# Side-chain swaps in a nanobody against a SLOG family protein

The target is a SLOG family protein from Actinomycetes.

Target sequence: MTDRRILITGSRAWQNGGLIGELLGQQIAYLDAGGTLTVVHGACPRGADAHAAQWVEETAAFYSRPDLTAWRIVAEPHPALWRPAGVFDKAAGFRRNAEMVNLGADLVLAFIRDRSKGATHTAHLAVDAGLVLRVYRETSA

Starting nanobody, numbered sequentially like the target: QVQLVESGGGVVQPGRSLRLSCAASGFTDSFYIDGWYRQAPGKQRELVASIASTGGITSYADSVKGRFTISRDNSKNTMYLQMNSLKPEDTAVYYCARFVFSSSGPPEPIDYWGQGTQVTVSS

In silico complex, binder last:
């Protein structure tokens, strides 16, 4: 039984959610019947993480219908702890990103808008960890 | 008008082979996953095999690995299920399905189904 683990990293300003959904849908093809696609993301309420979370919610609901269940689609959110002692910790997102990369993935998909530093940093961590990385870019007009 | 049409079902003895075909017409999408599902009387429909539109990525249920092979001929818009070493438990109605993932539409896939073709394996 083949499972897939996909790490999503990306800009909080990323707009093209359709591309994210299409790319994640392609990963379903790698699953054997009964296999699980796990989508790992930083749980940001906007941008790439939000698009990935929405895709997982709706696609999991689609494949939960009776007589259609073939694959399990699940999210693994990793929110940053921005205020661990009530004080803003600007390194929290960085640590969360490193933790996600250290857990490993079969593929990392990075969605970088306007040279976002956070998404770019996580992509560099993925390369340093030897993970397979694909980068997608968009720019504001 | 989109359509999936199965053919190739029949009655065979255990250990024999059948090849199912699914002809697709009217589709314009660039990415989809095609699959064969089967449903035996009194059981839930189950995925048997799948193949991606973008090449040779294929997947199988454990119960059919090593016996069944899914393939496609894009010049004919047709996918196939070669079923070897058939067993009585493979008896079912076999359906082809297409799951379309669009970058410009809703995030969930859209499913399309054929009418089904009966496969009966009996001694």

All structures and effects described here come from computation, not from experiments.

## 1. F99->R

Swapping F99->R in the nanobody's CDR3 is predicted to destabilize the complex. F99 rests against the target's F62, Y63 and L68, whereas the arginine version cannot be placed reliably. A charge is probably unwelcome in this hydrophobic patch. The starting nanobody remains the reference, the best design so far.

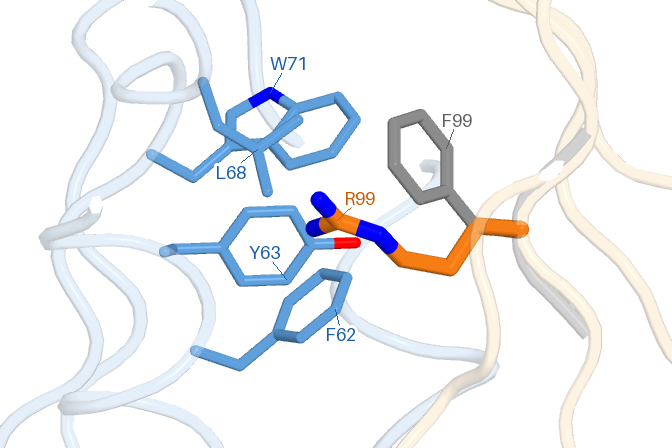
F99->R overlaid on the earlier pose near target F62, Y63, L68 and W71, with the old side chain gray, the new one orange and target residues blue. Throughout, dashed lines are the polar contacts of just the one model drawn; the description keeps to bonds found in a majority of the models.

## 2. E108->A

E108->A, also in CDR3, is predicted to stabilize the complex greatly. The glutamate sits close to the target's E58, putting two negative charges together. Alanine still touches E58, and the neighboring P107 gains a contact with target Q54. Relief of charge repulsion is the likely explanation, and this design becomes the reference.

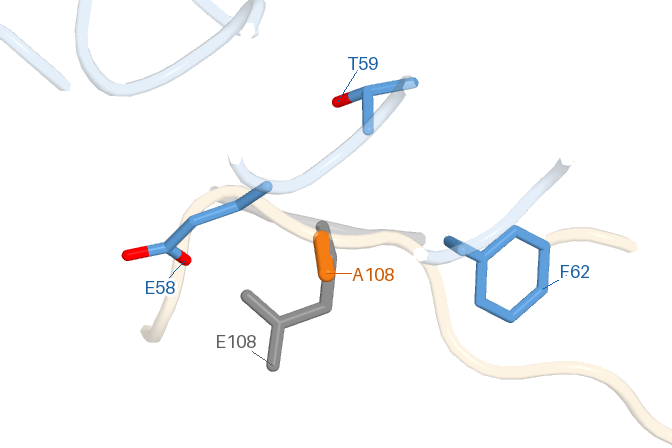
E108->A beside target E58, T59 and F62.

## 3. D111->Y

The CDR3 swap D111->Y is predicted to destabilize the complex. Aspartate touches target F62 and forms a salt bridge with R65; tyrosine contacts F62 and Y63 but gives up the bridge. The nanobody's F99, P107 and P109 also lose some packing, while its Q44 picks up target P66 and D67. The gains apparently fail to cover the losses, so D111 stays.

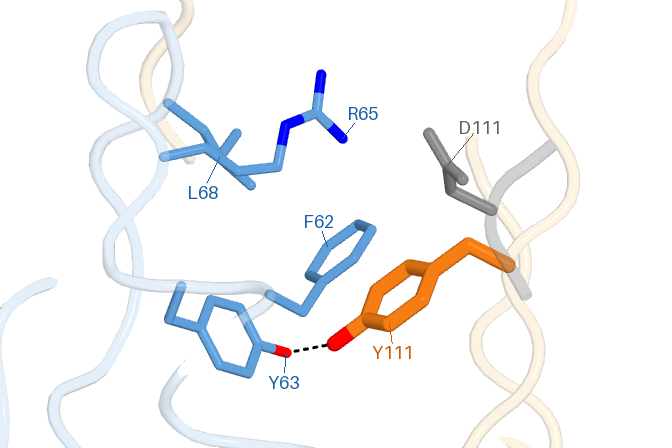
D111->Y with target F62, Y63, R65 and L68.

## 4. F99->T

With F99->T in CDR3, the prediction is a more stable complex. Threonine only grazes target Y63, where phenylalanine lay against F62, Y63 and L68, and the nanobody's A108 and P109 also shed contacts. Meanwhile, framework Q44 hydrogen-bonds to the backbone of target P66 and packs against P66 and D67. A smaller, uncharged residue may let the nanobody settle more comfortably, which would also fit arginine's poor result. T99 joins A108 in the reference.

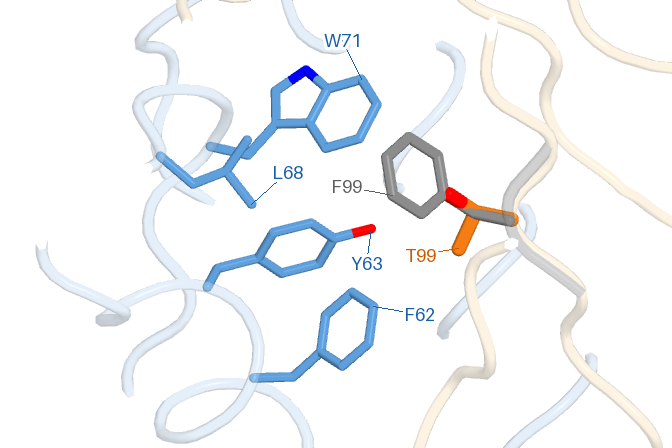
F99->T near target F62, Y63, L68 and W71.

## 5. S59->N

In CDR2, S59->N leaves predicted stability essentially unchanged. Both side chains hydrogen-bond to the backbone of target A29 and L31. Asparagine adds packing against L31 and D32, while nanobody P107 loses target Q54. Either small polar residue seems able to do the job, and the reference keeps serine.

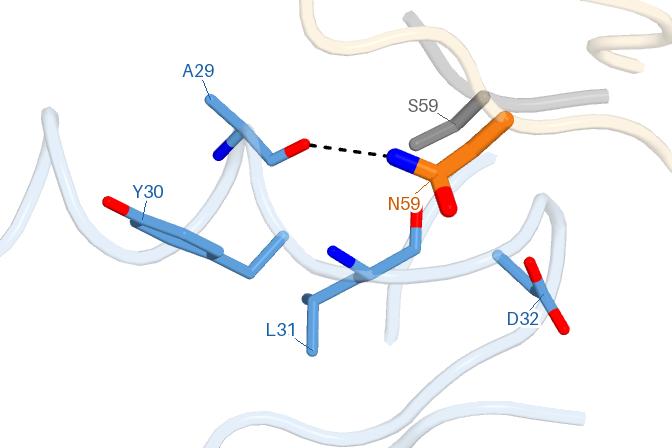
S59->N alongside target A29, Y30, L31 and D32.

## 6. S30->D

S30->D in CDR1 is predicted to be about neutral. Serine only brushes target E22, and aspartate makes no consistent contact with the target, so there is probably little to lose directly. The swap is not carried forward.

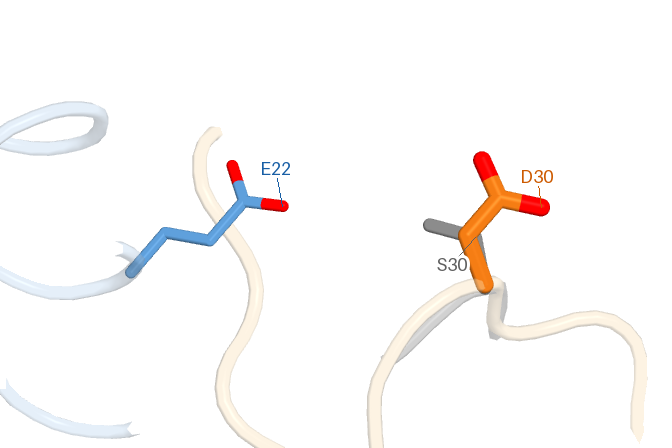
S30->D and target E22.

## 7. I33->F

I33->F in CDR1 is predicted to destabilize the complex severely. Isoleucine fits against I28 and A29 on a target helix, and with phenylalanine no dependable arrangement of the complex emerges. Both residues are hydrophobic, which suggests that the ring is too large or the wrong shape. I33 stays.

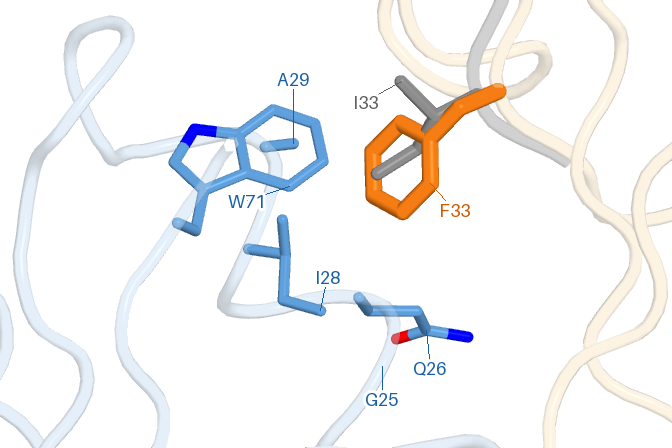
I33->F among target G25, Q26, I28, A29 and W71.

## 8. S30->G

The CDR1 swap S30->G is predicted to stabilize the complex. Glycine, like serine, hardly reaches target E22. The difference appears next door, where nanobody F31 now packs against E22 and hydrogen-bonds to it through its own backbone. Glycine may permit a loop shape that neither serine nor aspartate adopts easily. The reference now carries G30, T99 and A108.

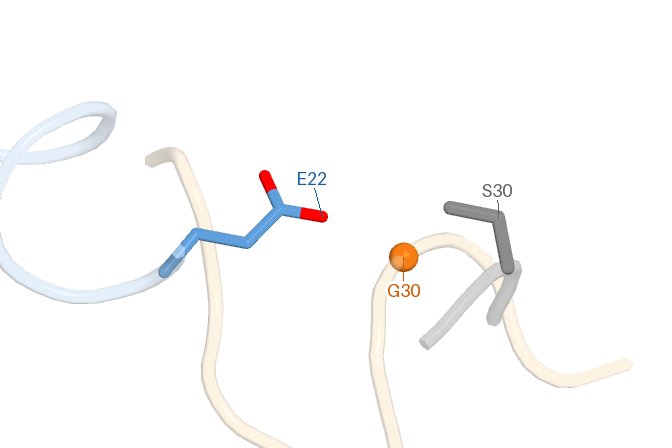
S30->G near target E22.

## 9. F31->L

A large destabilization is predicted for F31->L in CDR1. Phenylalanine lies across target E22, G25 and Q26. Leucine still touches E22 and Q26 but loses G25 and the backbone hydrogen bond to E22, and nanobody F101 loses target W55. A glycine leaves a flat spot on a helix, which a ring plausibly covers better than a branched side chain. F31 is retained.

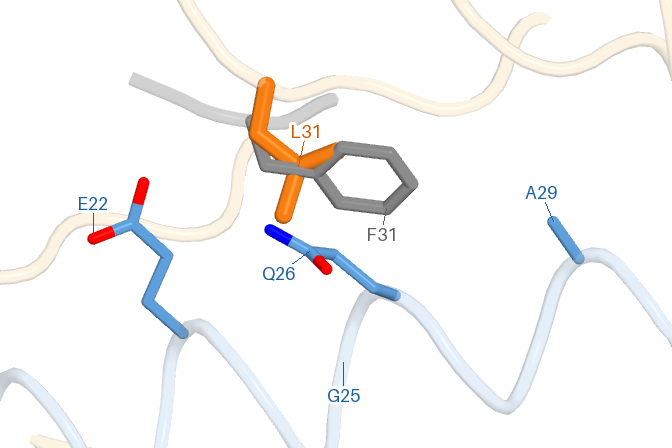
F31->L with target E22, G25, Q26 and A29.

## 10. F101->K

F101->K in CDR3 is predicted to destabilize the complex strongly. The ring contacts target G25, I28 and W55, spanning two helices, while the lysine design yields no trustworthy binding geometry. Trading a broad nonpolar surface for a flexible, charged chain probably removes an anchor. The reference keeps F101.

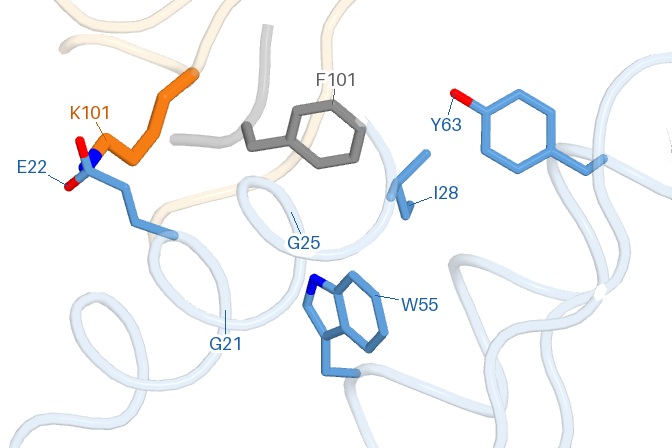
F101->K overlaid on the earlier pose, with target G21, E22, G25, I28, W55 and Y63.

## 11. S50->Y

With S50->Y in CDR2, the complex is predicted to be far less stable. Serine sits against target W71, and the tyrosine version cannot be positioned with confidence. An aromatic partner for tryptophan sounds attractive, but there may be room for only a small residue here. S50 remains.

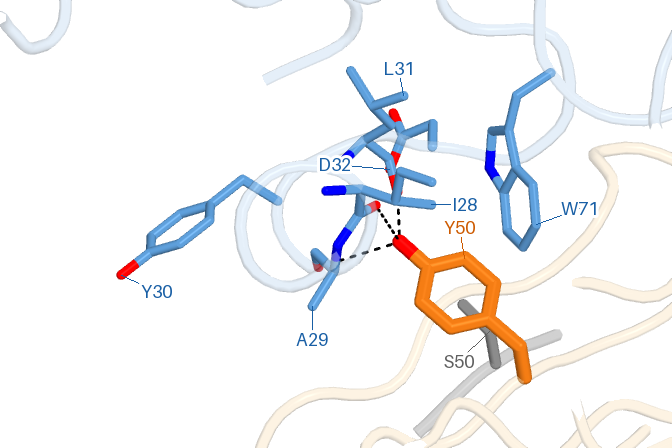
S50->Y near target W71 and the stretch from I28 to D32.

## 12. S103->L

S103->L in CDR3 is predicted to destabilize the complex sharply. Both residues contact target E22, but with leucine the backbone of nanobody F31 loses its hydrogen bond to that glutamate. A bulky hydrophobic neighbor may displace E22 or shield it from water, though the contacts alone do not explain so large an effect. Serine stays.

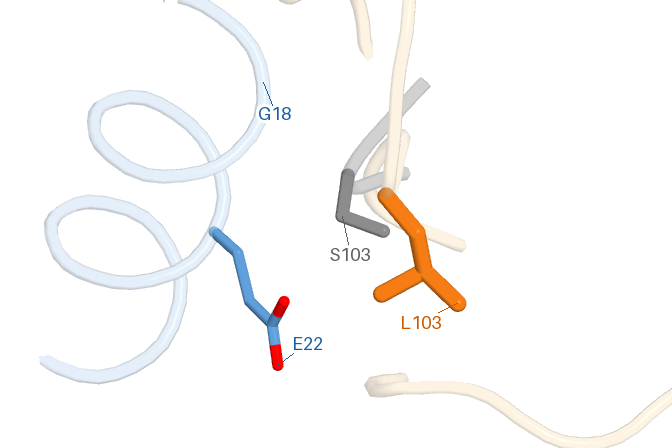
S103->L beside target G18 and E22.

## 13. S104->T

Predicted stability holds about level with S104->T in CDR3. Either residue makes only glancing contact with target G18, so the extra methyl group presumably has little to interact with. The reference is unchanged.

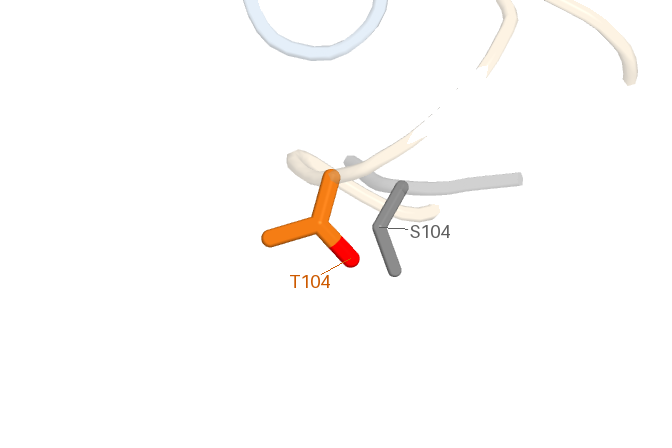
S104->T, with no target residue close enough to be drawn.

## 14. I57->M

I57->M in CDR2 makes no appreciable difference to predicted stability. Methionine covers target A29 and Y30, as isoleucine does. Elsewhere, nanobody F31 loses its hydrogen bond to target E22, and nanobody I33 and S59 lose their contacts with target A29. The contacts do not explain why these losses cost so little, a reason not to lean too hard on any single bond. I57 is kept.

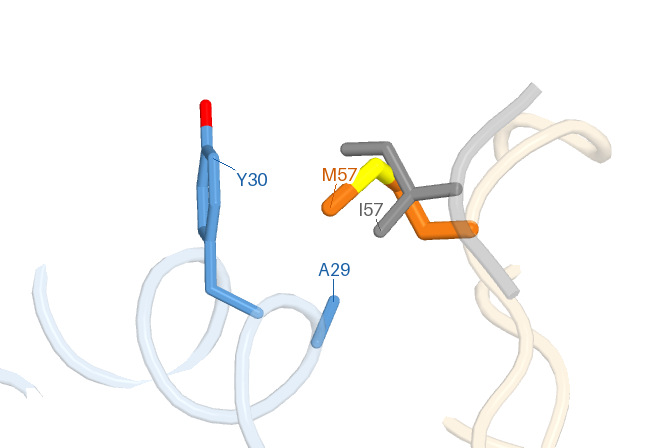
I57->M against target A29 and Y30.

## 15. F31->H

F31->H in CDR1 is predicted to destabilize the complex greatly. Like leucine, histidine keeps target E22 and Q26 but loses G25 and the backbone hydrogen bond to E22. A flat ring alone seems insufficient, and phenylalanine's size and hydrophobicity probably matter too. F31 stays.

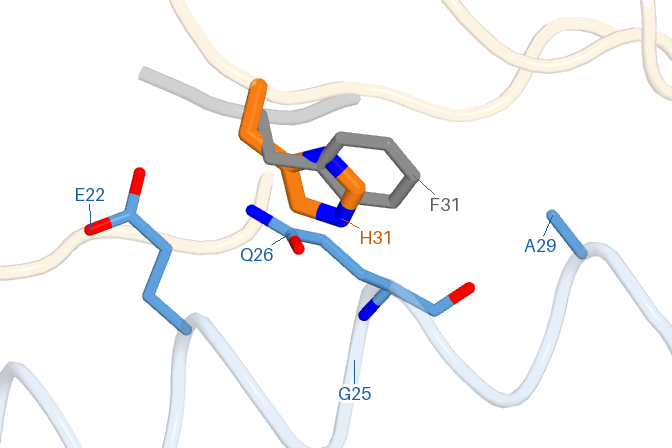
F31->H with target E22, G25, Q26 and A29.

## The best design and what the target favors

The best overall is design 8, which combines S30->G, F99->T and E108->A. Its complex is modelled with confidence and is predicted to be far more stable than the starting one.

Final sequence: QVQLVESGGGVVQPGRSLRLSCAASGFTDGFYIDGWYRQAPGKQRELVASIASTGGITSYADSVKGRFTISRDNSKNTMYLQMNSLKPEDTAVYYCARTVFSSSGPPAPIDYWGQGTQVTVSS

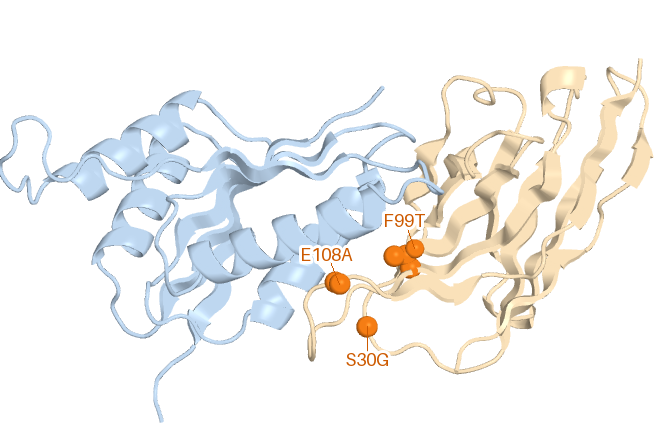
The whole final complex, with the target pale blue, the nanobody pale orange and the side chains that differ from the start as orange spheres.

The predictions favor well-fitted hydrophobic side chains on the target's helices: nanobody F31 over target G25 and Q26, F101 against target G25, I28 and W55, and I33 on target I28 and A29. Nanobody position 57 accepts isoleucine or methionine.

Around these anchors, they favor small nanobody residues: glycine at 30, serine at 50 and 103, threonine at 99 and alanine at 108. Polar support comes from D111 pairing with target R65, and from serine or asparagine at 59 bonding to the target backbone. Framework Q44, R45, L47 and K65 also engage target loops in the model, though no swap tests them.

The predictions argue against an acidic residue facing target E58, positive charges at nanobody positions 99 and 101, extra bulk at 33, 50 or 103, and trading F31 for leucine or histidine.